The target is Polyhydroxyalkanoic acid system protein (PHA_gran_rgn) from Roseimaritima.

Target sequence: MPAFKAAVPHHLSAEEAKQRVDSLMQSIDQKYPGMVTNLNSEWNGNVLSLAFTVYGFNIKSNMKVEDKKVDIDGNIPLAALPFKGRIQETISEKLKELLA

Starting nanobody, numbered sequentially along the chain: QVQLVESGGGSVQAGGSLRLSCAASGNTRGITAMGWFRQGPGKEREGVASIDTSDGKAYYTDSVKGRFTISQDNAKNTIYLQMNSLKPEDTAMYFCAGQVRRRGGYYGPRYDIYWGRGTQVTVSS

This is the structural model for those sequences.
Amino acid sequence: MPAFKAAVPHHLSAEEAKQRVDSLMQSIDQKYPGMVTNLNSEWNGNVLSLAFTVYGFNIKSNMKVEDKKVDIDGNIPLAALPFKGRIQETISEKLKELLA
Amino acid sequence: QVQLVESGGGSVQAGGSLRLSCAASGNTRGITAMGWFRQGPGKEREGVASIDTSDGKAYYTDSVKGRFTISQDNAKNTIYLQMNSLKPEDTAMYFCAGQVRRRGGYYGPRYDIYWGRGTQVTVSS
Repeated sequence: MPAFKAAVPHHLSAEEAKQRVDSLMQSIDQKYPGMVTNLNSEWNGNVLSLAFTVYGFNIKSNMKVEDKKVDIDGNIPLAALPFKGRIQETISEKLKELLA
Repeated sequence: QVQLVESGGGSVQAGGSLRLSCAASGNTRGITAMGWFRQGPGKEREGVASIDTSDGKAYYTDSVKGRFTISQDNAKNTIYLQMNSLKPEDTAMYFCAGQVRRRGGYYGPRYDIYWGRGTQVTVSS
């Protein structure tokens, strides 16, 4: 499966950023109605394992939350590859909003 | 600003063939990708086939490889999906999608995605 990456700088500690990400995971349907379905998330230390559906594509990823940055590595279905630009933009935009 | 219109859907018996078309109109100059998605009864929408419109590379989900072929006609801003050896599980509403790159801001390119209204494909046993 093709890889995608996103990286978002922020001005928070890892703990503060983790708390915001966790709060979003608990409220994502309220905040962004209809954008994400089938969300599963699990923390292991500062790494959040995510599985979800966006634009009809099932995505699996790991989000590493650190001081001053968040890094995401994940995979998209092969049929999604030409749409990778929009997928990465959506993820980056939402994280920037969250961690601002 | 971009309209996508699908056509070519219909009913066919298993083993048959259909050809779908999706014509793009409006501000089409920024299109970077087009593709076919489908939604079967009680299922989530899934990607079927896609094409990078700059280089013509095509990509397929595993369940349609060898049976479906996506192609493009750049002069007409149109993509096609040739569907052969159809199975009942291919029954779905088929949607066309287009990714459009907009002029980017200082920090890089921006993209929109547009959807057609869909065309029904029904494959009977």

All structures here are generated by a model, and all effects on binding are predicted from them rather than measured.

## Trial 1: position 35

Mutating the binder's Gly35 to Ser, in CDR1, is expected to hurt binding greatly. The glycine only grazes target Phe83, and with serine the model finds no reliable placement for the nanobody, possibly because there is no room for a side chain. The starting design remains the current lead.

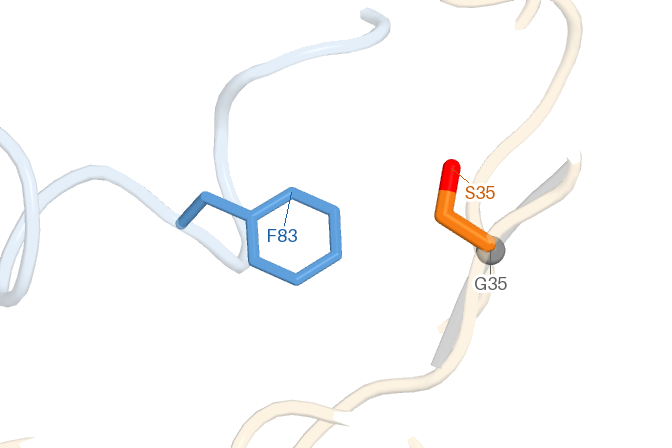
Gly35 to Ser beside target Phe83, with the old residue in gray, the new one in orange and the target in blue. Each close-up shows one of several predicted models, with close polar atoms joined by dashes; the text follows the consensus of the predictions, so the two can differ.

## Trial 2: positions 51 and 99

Combining Ile51 to Leu in CDR2 with Gln99 to Val in CDR3 gives a better predicted binder, which becomes the current lead. Residue 51 has only marginal contact with target Pro82 in either form. Gln99 hydrogen-bonds to the target backbone at Pro82 and Arg86 and rests against Phe83, whereas valine gives up those bonds and packs against Phe83 and Arg86. Binder Ala33 loses its contact with Phe83. A compact nonpolar side chain may suit position 99, but neither mutation is tested alone.

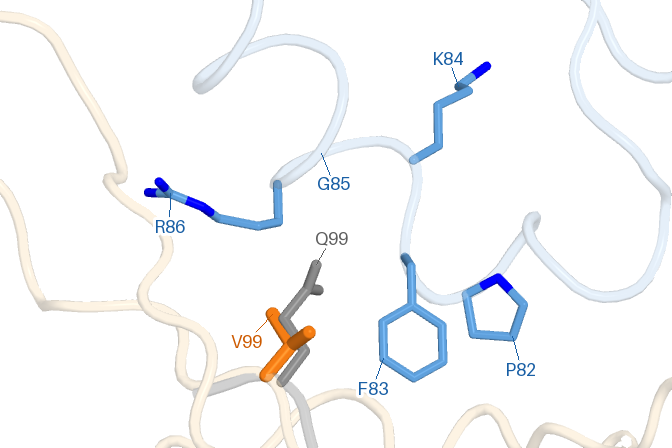
Gln99 to Val, with target residues Pro82 through Arg86.

## Trial 3: position 59

With Tyr59 to Trp in CDR2, predicted affinity is much lower. Tyrosine lies against the target's helical residues Leu78, Leu81 and Pro82, while tryptophan meets Leu78 and Ala79, suggesting that the larger ring sits less well on this nonpolar patch. Elsewhere, binder Val99 loses contact with target Arg86, and binder Tyr107 reaches target Lys96. Tyr59 is retained.

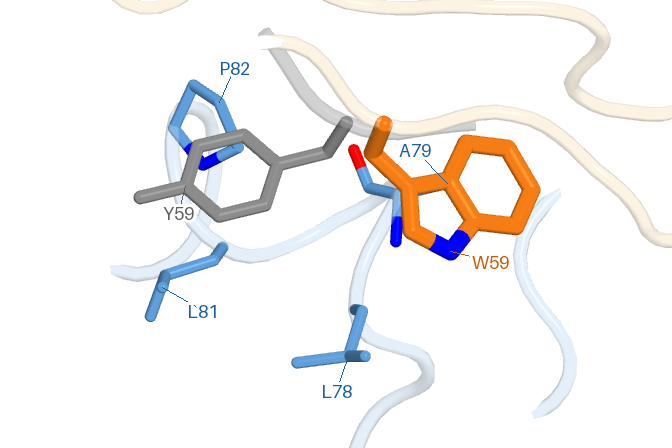
Tyr59 to Trp, with target Leu78, Ala79, Leu81 and Pro82.

## Trial 4: position 97

Ala97 to Tyr in CDR3 makes the design far less likely to bind, by the model. The alanine methyl sits against target Phe83, and the tyrosine variant yields no dependable complex. A bulky ring probably competes for the space that Phe83 occupies. The mutation is dropped.

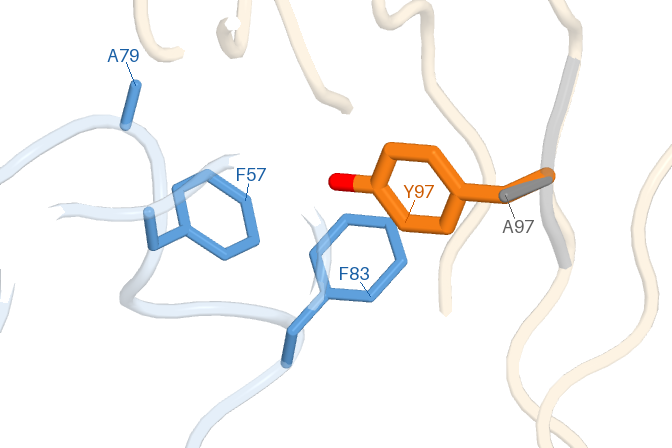
Ala97 to Tyr, laid onto the earlier design's pose, with target Phe57, Ala79 and Phe83.

## Trial 5: position 50

For Ser50 to Thr in CDR2, the predicted effect is positive, and the mutation joins the current lead. Both residues hydrogen-bond to the backbone of target Ala79 and contact Pro82 and Phe83. Binder Ala33 regains its contact with Phe83, while binder Glu44 loses a hydrogen bond to target Asn38. Threonine's extra methyl plausibly tightens the fit while its hydroxyl preserves the polar anchor.

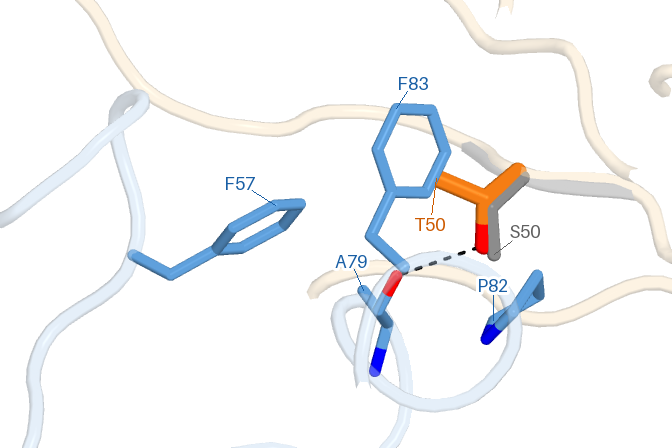
Ser50 to Thr, with target Phe57, Ala79, Pro82 and Phe83.

## Trial 6: position 50

Changing Thr50 to Phe produces a much poorer predicted binder. The ring contacts target Phe57, Ala79, Pro82 and Phe83 but cannot hydrogen-bond to the Ala79 backbone. New contacts also form between binder Phe37 and target Tyr55, and between binder Tyr59 and Ala79. The added packing apparently does not repay the lost bond or the extra bulk, and Thr50 stays.

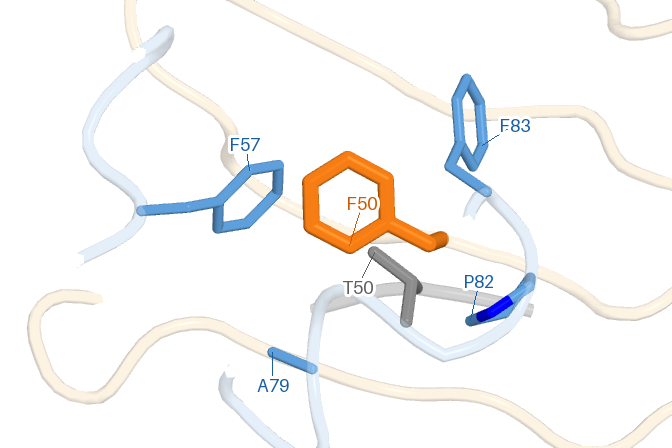
Thr50 to Phe, with target Phe57, Ala79, Pro82 and Phe83.

## Trial 7: position 111

Tyr111 to Asn in CDR3 leaves predicted affinity about the same and is not carried forward. The backbone at this position hydrogen-bonds to target Arg86 and Glu89 in both designs. Tyrosine lies against target Gly85 and Arg86, whereas asparagine contacts Arg86 and Glu89 and adds a hydrogen bond to the latter. Binder Glu44 recovers its bond to target Asn38, but binder Arg110 loses its salt bridge with Glu89. These gains and losses may cancel.

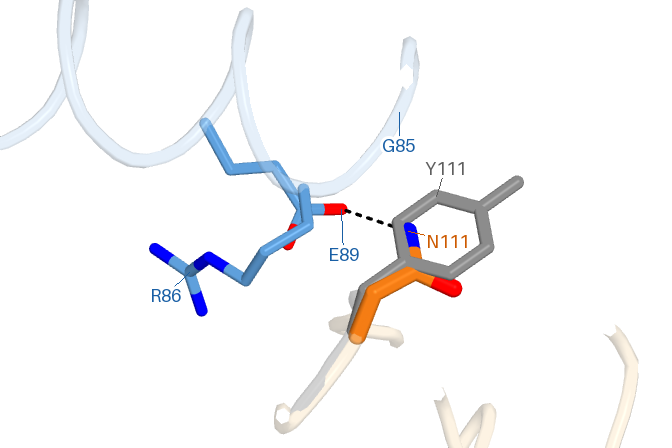
Tyr111 to Asn, with target Gly85, Arg86 and Glu89.

## Trial 8: position 99

The mutation Val99 to Gly is expected to hurt substantially. Valine's packing against target Phe83 and Arg86 dwindles to a faint contact with Phe83, although binder Glu44 again bonds to target Asn38. Removing the side chain likely leaves a gap and loosens the loop. The current lead keeps Val99.

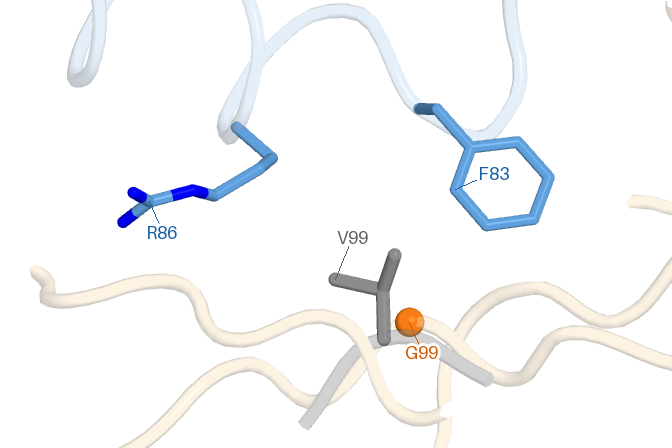
Val99 to Gly, with target Phe83 and Arg86.

## Trial 9: positions 52 and 99

When Asp52 to Ser in CDR2 is paired with Val99 to Asn, predicted affinity is lower. Serine settles against target Pro82, which the aspartate only brushes. Asparagine keeps the contact with target Phe83 but loses Arg86. A polar amide may be a poor substitute for valine here, though the two effects cannot be separated. Neither mutation is kept.

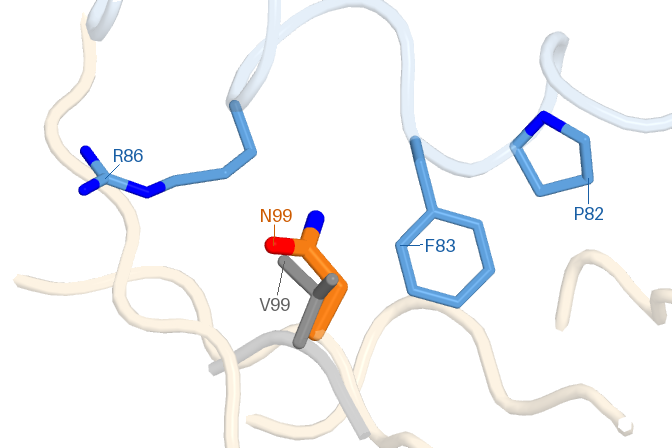
Val99 to Asn, with target Pro82, Phe83 and Arg86.

## Trial 10: position 112

The predicted effect of Asp112 to Gln in CDR3 is roughly neutral, so the current lead stands. Both side chains make little contact with target Arg86. The salt bridge between binder Arg110 and target Glu89 disappears, suggesting that neither it nor the charge at position 112 is essential.

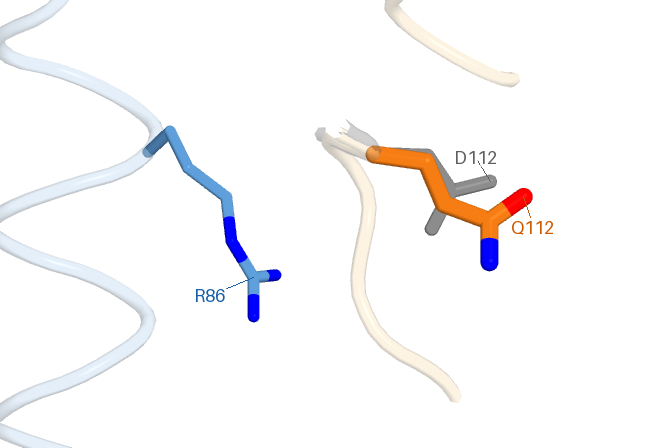
Asp112 to Gln, with target Arg86.

## Trial 11: position 59

Tyr59 to Trp, now in a design carrying Thr50, again gives a far poorer predicted binder and is discarded. This time tryptophan keeps the contacts with target Leu78, Leu81 and Pro82 and adds Ala79. The contacts do not explain the decline, but its recurrence points to a preference for tyrosine's size or shape.

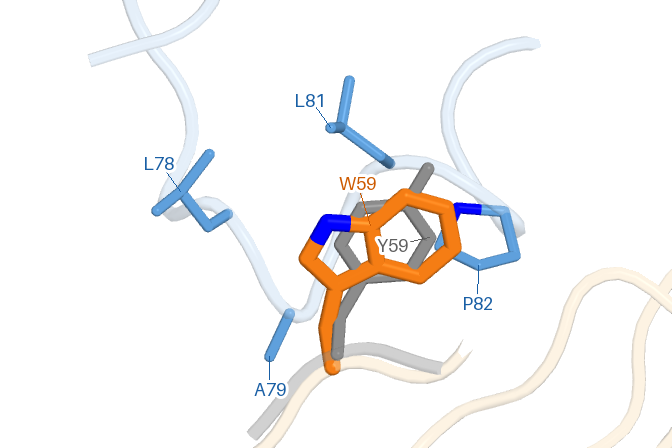
Tyr59 to Trp, with target Leu78, Ala79, Leu81 and Pro82.

## Trial 12: position 52

With Asp52 to Glu, the design is about as likely to bind as before, by the model. The longer side chain keeps the negative charge and makes fuller contact with target Pro82, which seems to contribute little. Asp52 remains in the current lead.

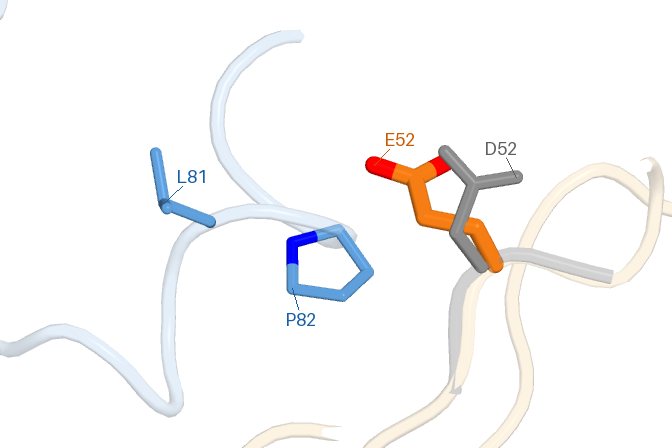
Asp52 to Glu, with target Leu81 and Pro82.

## Trial 13: position 50

For Thr50 to Val, the predicted effect is strongly negative. Valine contacts target Ala79, Pro82 and Phe83 but forms no hydrogen bond to the Ala79 backbone. Binder Glu44 gains a bond to target Asn38, and binder Tyr59 a contact with Ala79. Because valine has nearly the shape of threonine, with a methyl in place of the hydroxyl, the missing hydrogen bond is the likeliest cause. Thr50 is retained.

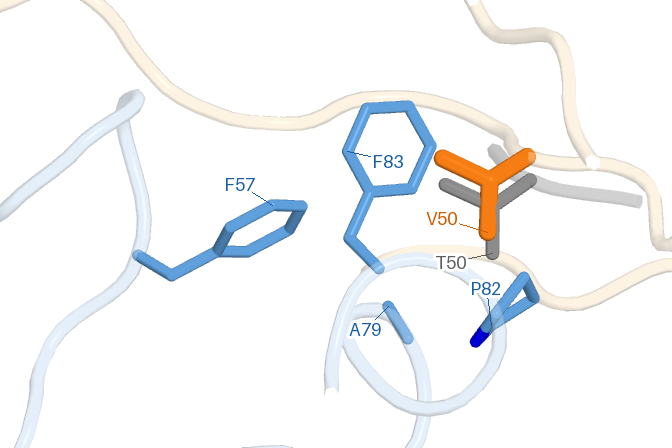
Thr50 to Val, with target Phe57, Ala79, Pro82 and Phe83.

## Trial 14: position 111

Mutating Tyr111 to Thr is expected to help, and this variant becomes the current lead. Threonine gives up the ring's packing against target Gly85 and Arg86, keeps the backbone hydrogen bonds to Arg86 and Glu89, and adds side-chain bonds to both. Binder Arg110 loses its salt bridge with Glu89. A short hydroxyl that can both donate and accept may suit this oppositely charged pair better than asparagine, whose side chain bonds only to Glu89.

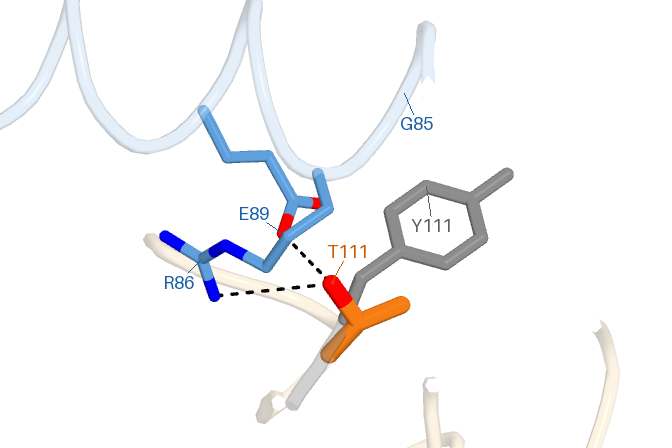
Tyr111 to Thr, with target Gly85, Arg86 and Glu89.

## Trial 15: position 50

Thr50 to Tyr lowers predicted affinity sharply and is not adopted. Threonine bonds to the backbone of target Ala79 and fits against Pro82 and Phe83, while the tyrosine variant cannot be positioned with confidence. Its hydroxyl, at the far end of a large ring, is presumably unable to play the same role.

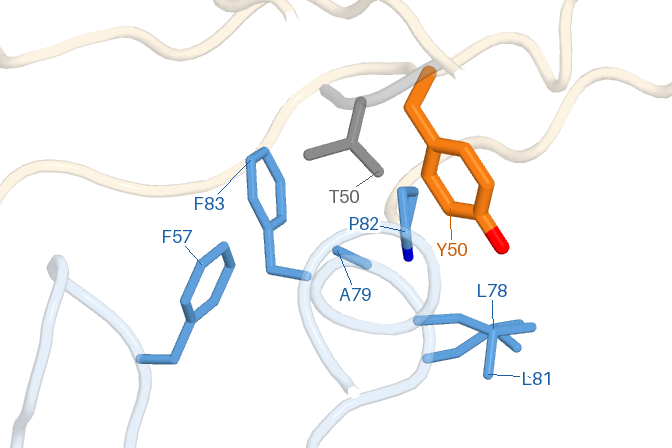
Thr50 to Tyr, with target residues including Phe57, Ala79, Pro82 and Phe83.

## Trial 16: positions 50 and 97

Together, Thr50 to Met and Ala97 to Tyr leave the design much less likely to bind, by the model. No trustworthy complex emerges, so the new contacts are unknown. Methionine lacks the hydroxyl that bonds to target Ala79, and tyrosine replaces the methyl beside target Phe83. Since Ala97 to Tyr is very unfavorable alone in trial 4, methionine's share is unclear. Both mutations are dropped.

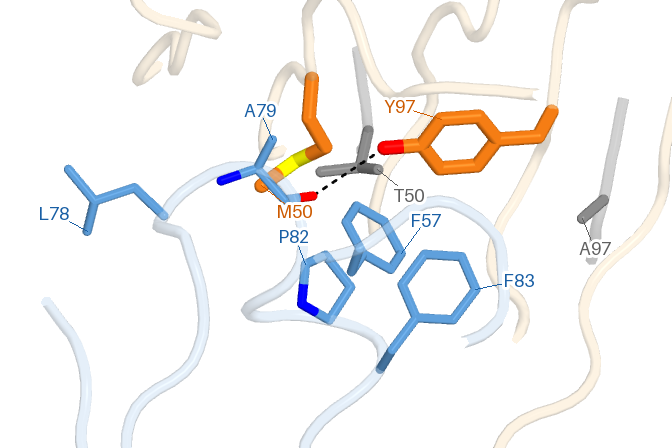
Thr50 to Met and Ala97 to Tyr, with target Phe57, Leu78, Ala79, Pro82 and Phe83.

## Final design

The best design overall comes from trial 14 and carries Ser50 to Thr, Ile51 to Leu, Gln99 to Val and Tyr111 to Thr. It is a far better predicted binder than the starting nanobody, and its interface is modelled with confidence.

Final sequence: QVQLVESGGGSVQAGGSLRLSCAASGNTRGITAMGWFRQGPGKEREGVATLDTSDGKAYYTDSVKGRFTISQDNAKNTIYLQMNSLKPEDTAMYFCAGVVRRRGGYYGPRTDIYWGRGTQVTVSS

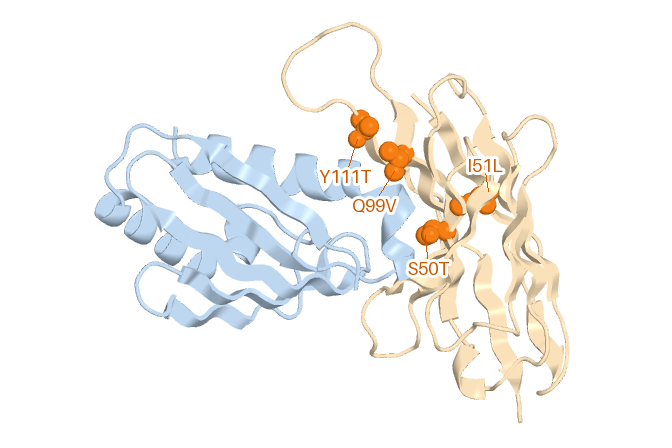
The final complex, with the target in pale blue, the binder in pale orange and the side chains that differ from the start as orange spheres.

## What the predictions favor

The predictions favor a close, largely nonpolar fit around target Phe83, supplied by binder Ala33, Phe37, Thr50, Ala97, Val99 and Ile113. Binder Tyr59 covers target Leu78, Leu81 and Pro82. The framework also engages the target, with Phe37 against Phe57, Trp115 against Tyr55, and hydrogen bonds from Glu44 to Thr37 and from the Gly47 backbone to Gly56.

Small hydroxyl-bearing side chains are preferred at two binder sites. Threonine does best among those tried at position 50, where it bonds to the backbone of target Ala79, and at position 111, where it links target Arg86 and Glu89. Position 99 appears to need a compact hydrophobic residue such as valine, while positions 52 and 112 tolerate conservative changes.

The predictions argue against enlarging Gly35 or Ala97, placing tryptophan at position 59, stripping the side chain from position 99, and either removing the hydroxyl or adding an aromatic ring at position 50.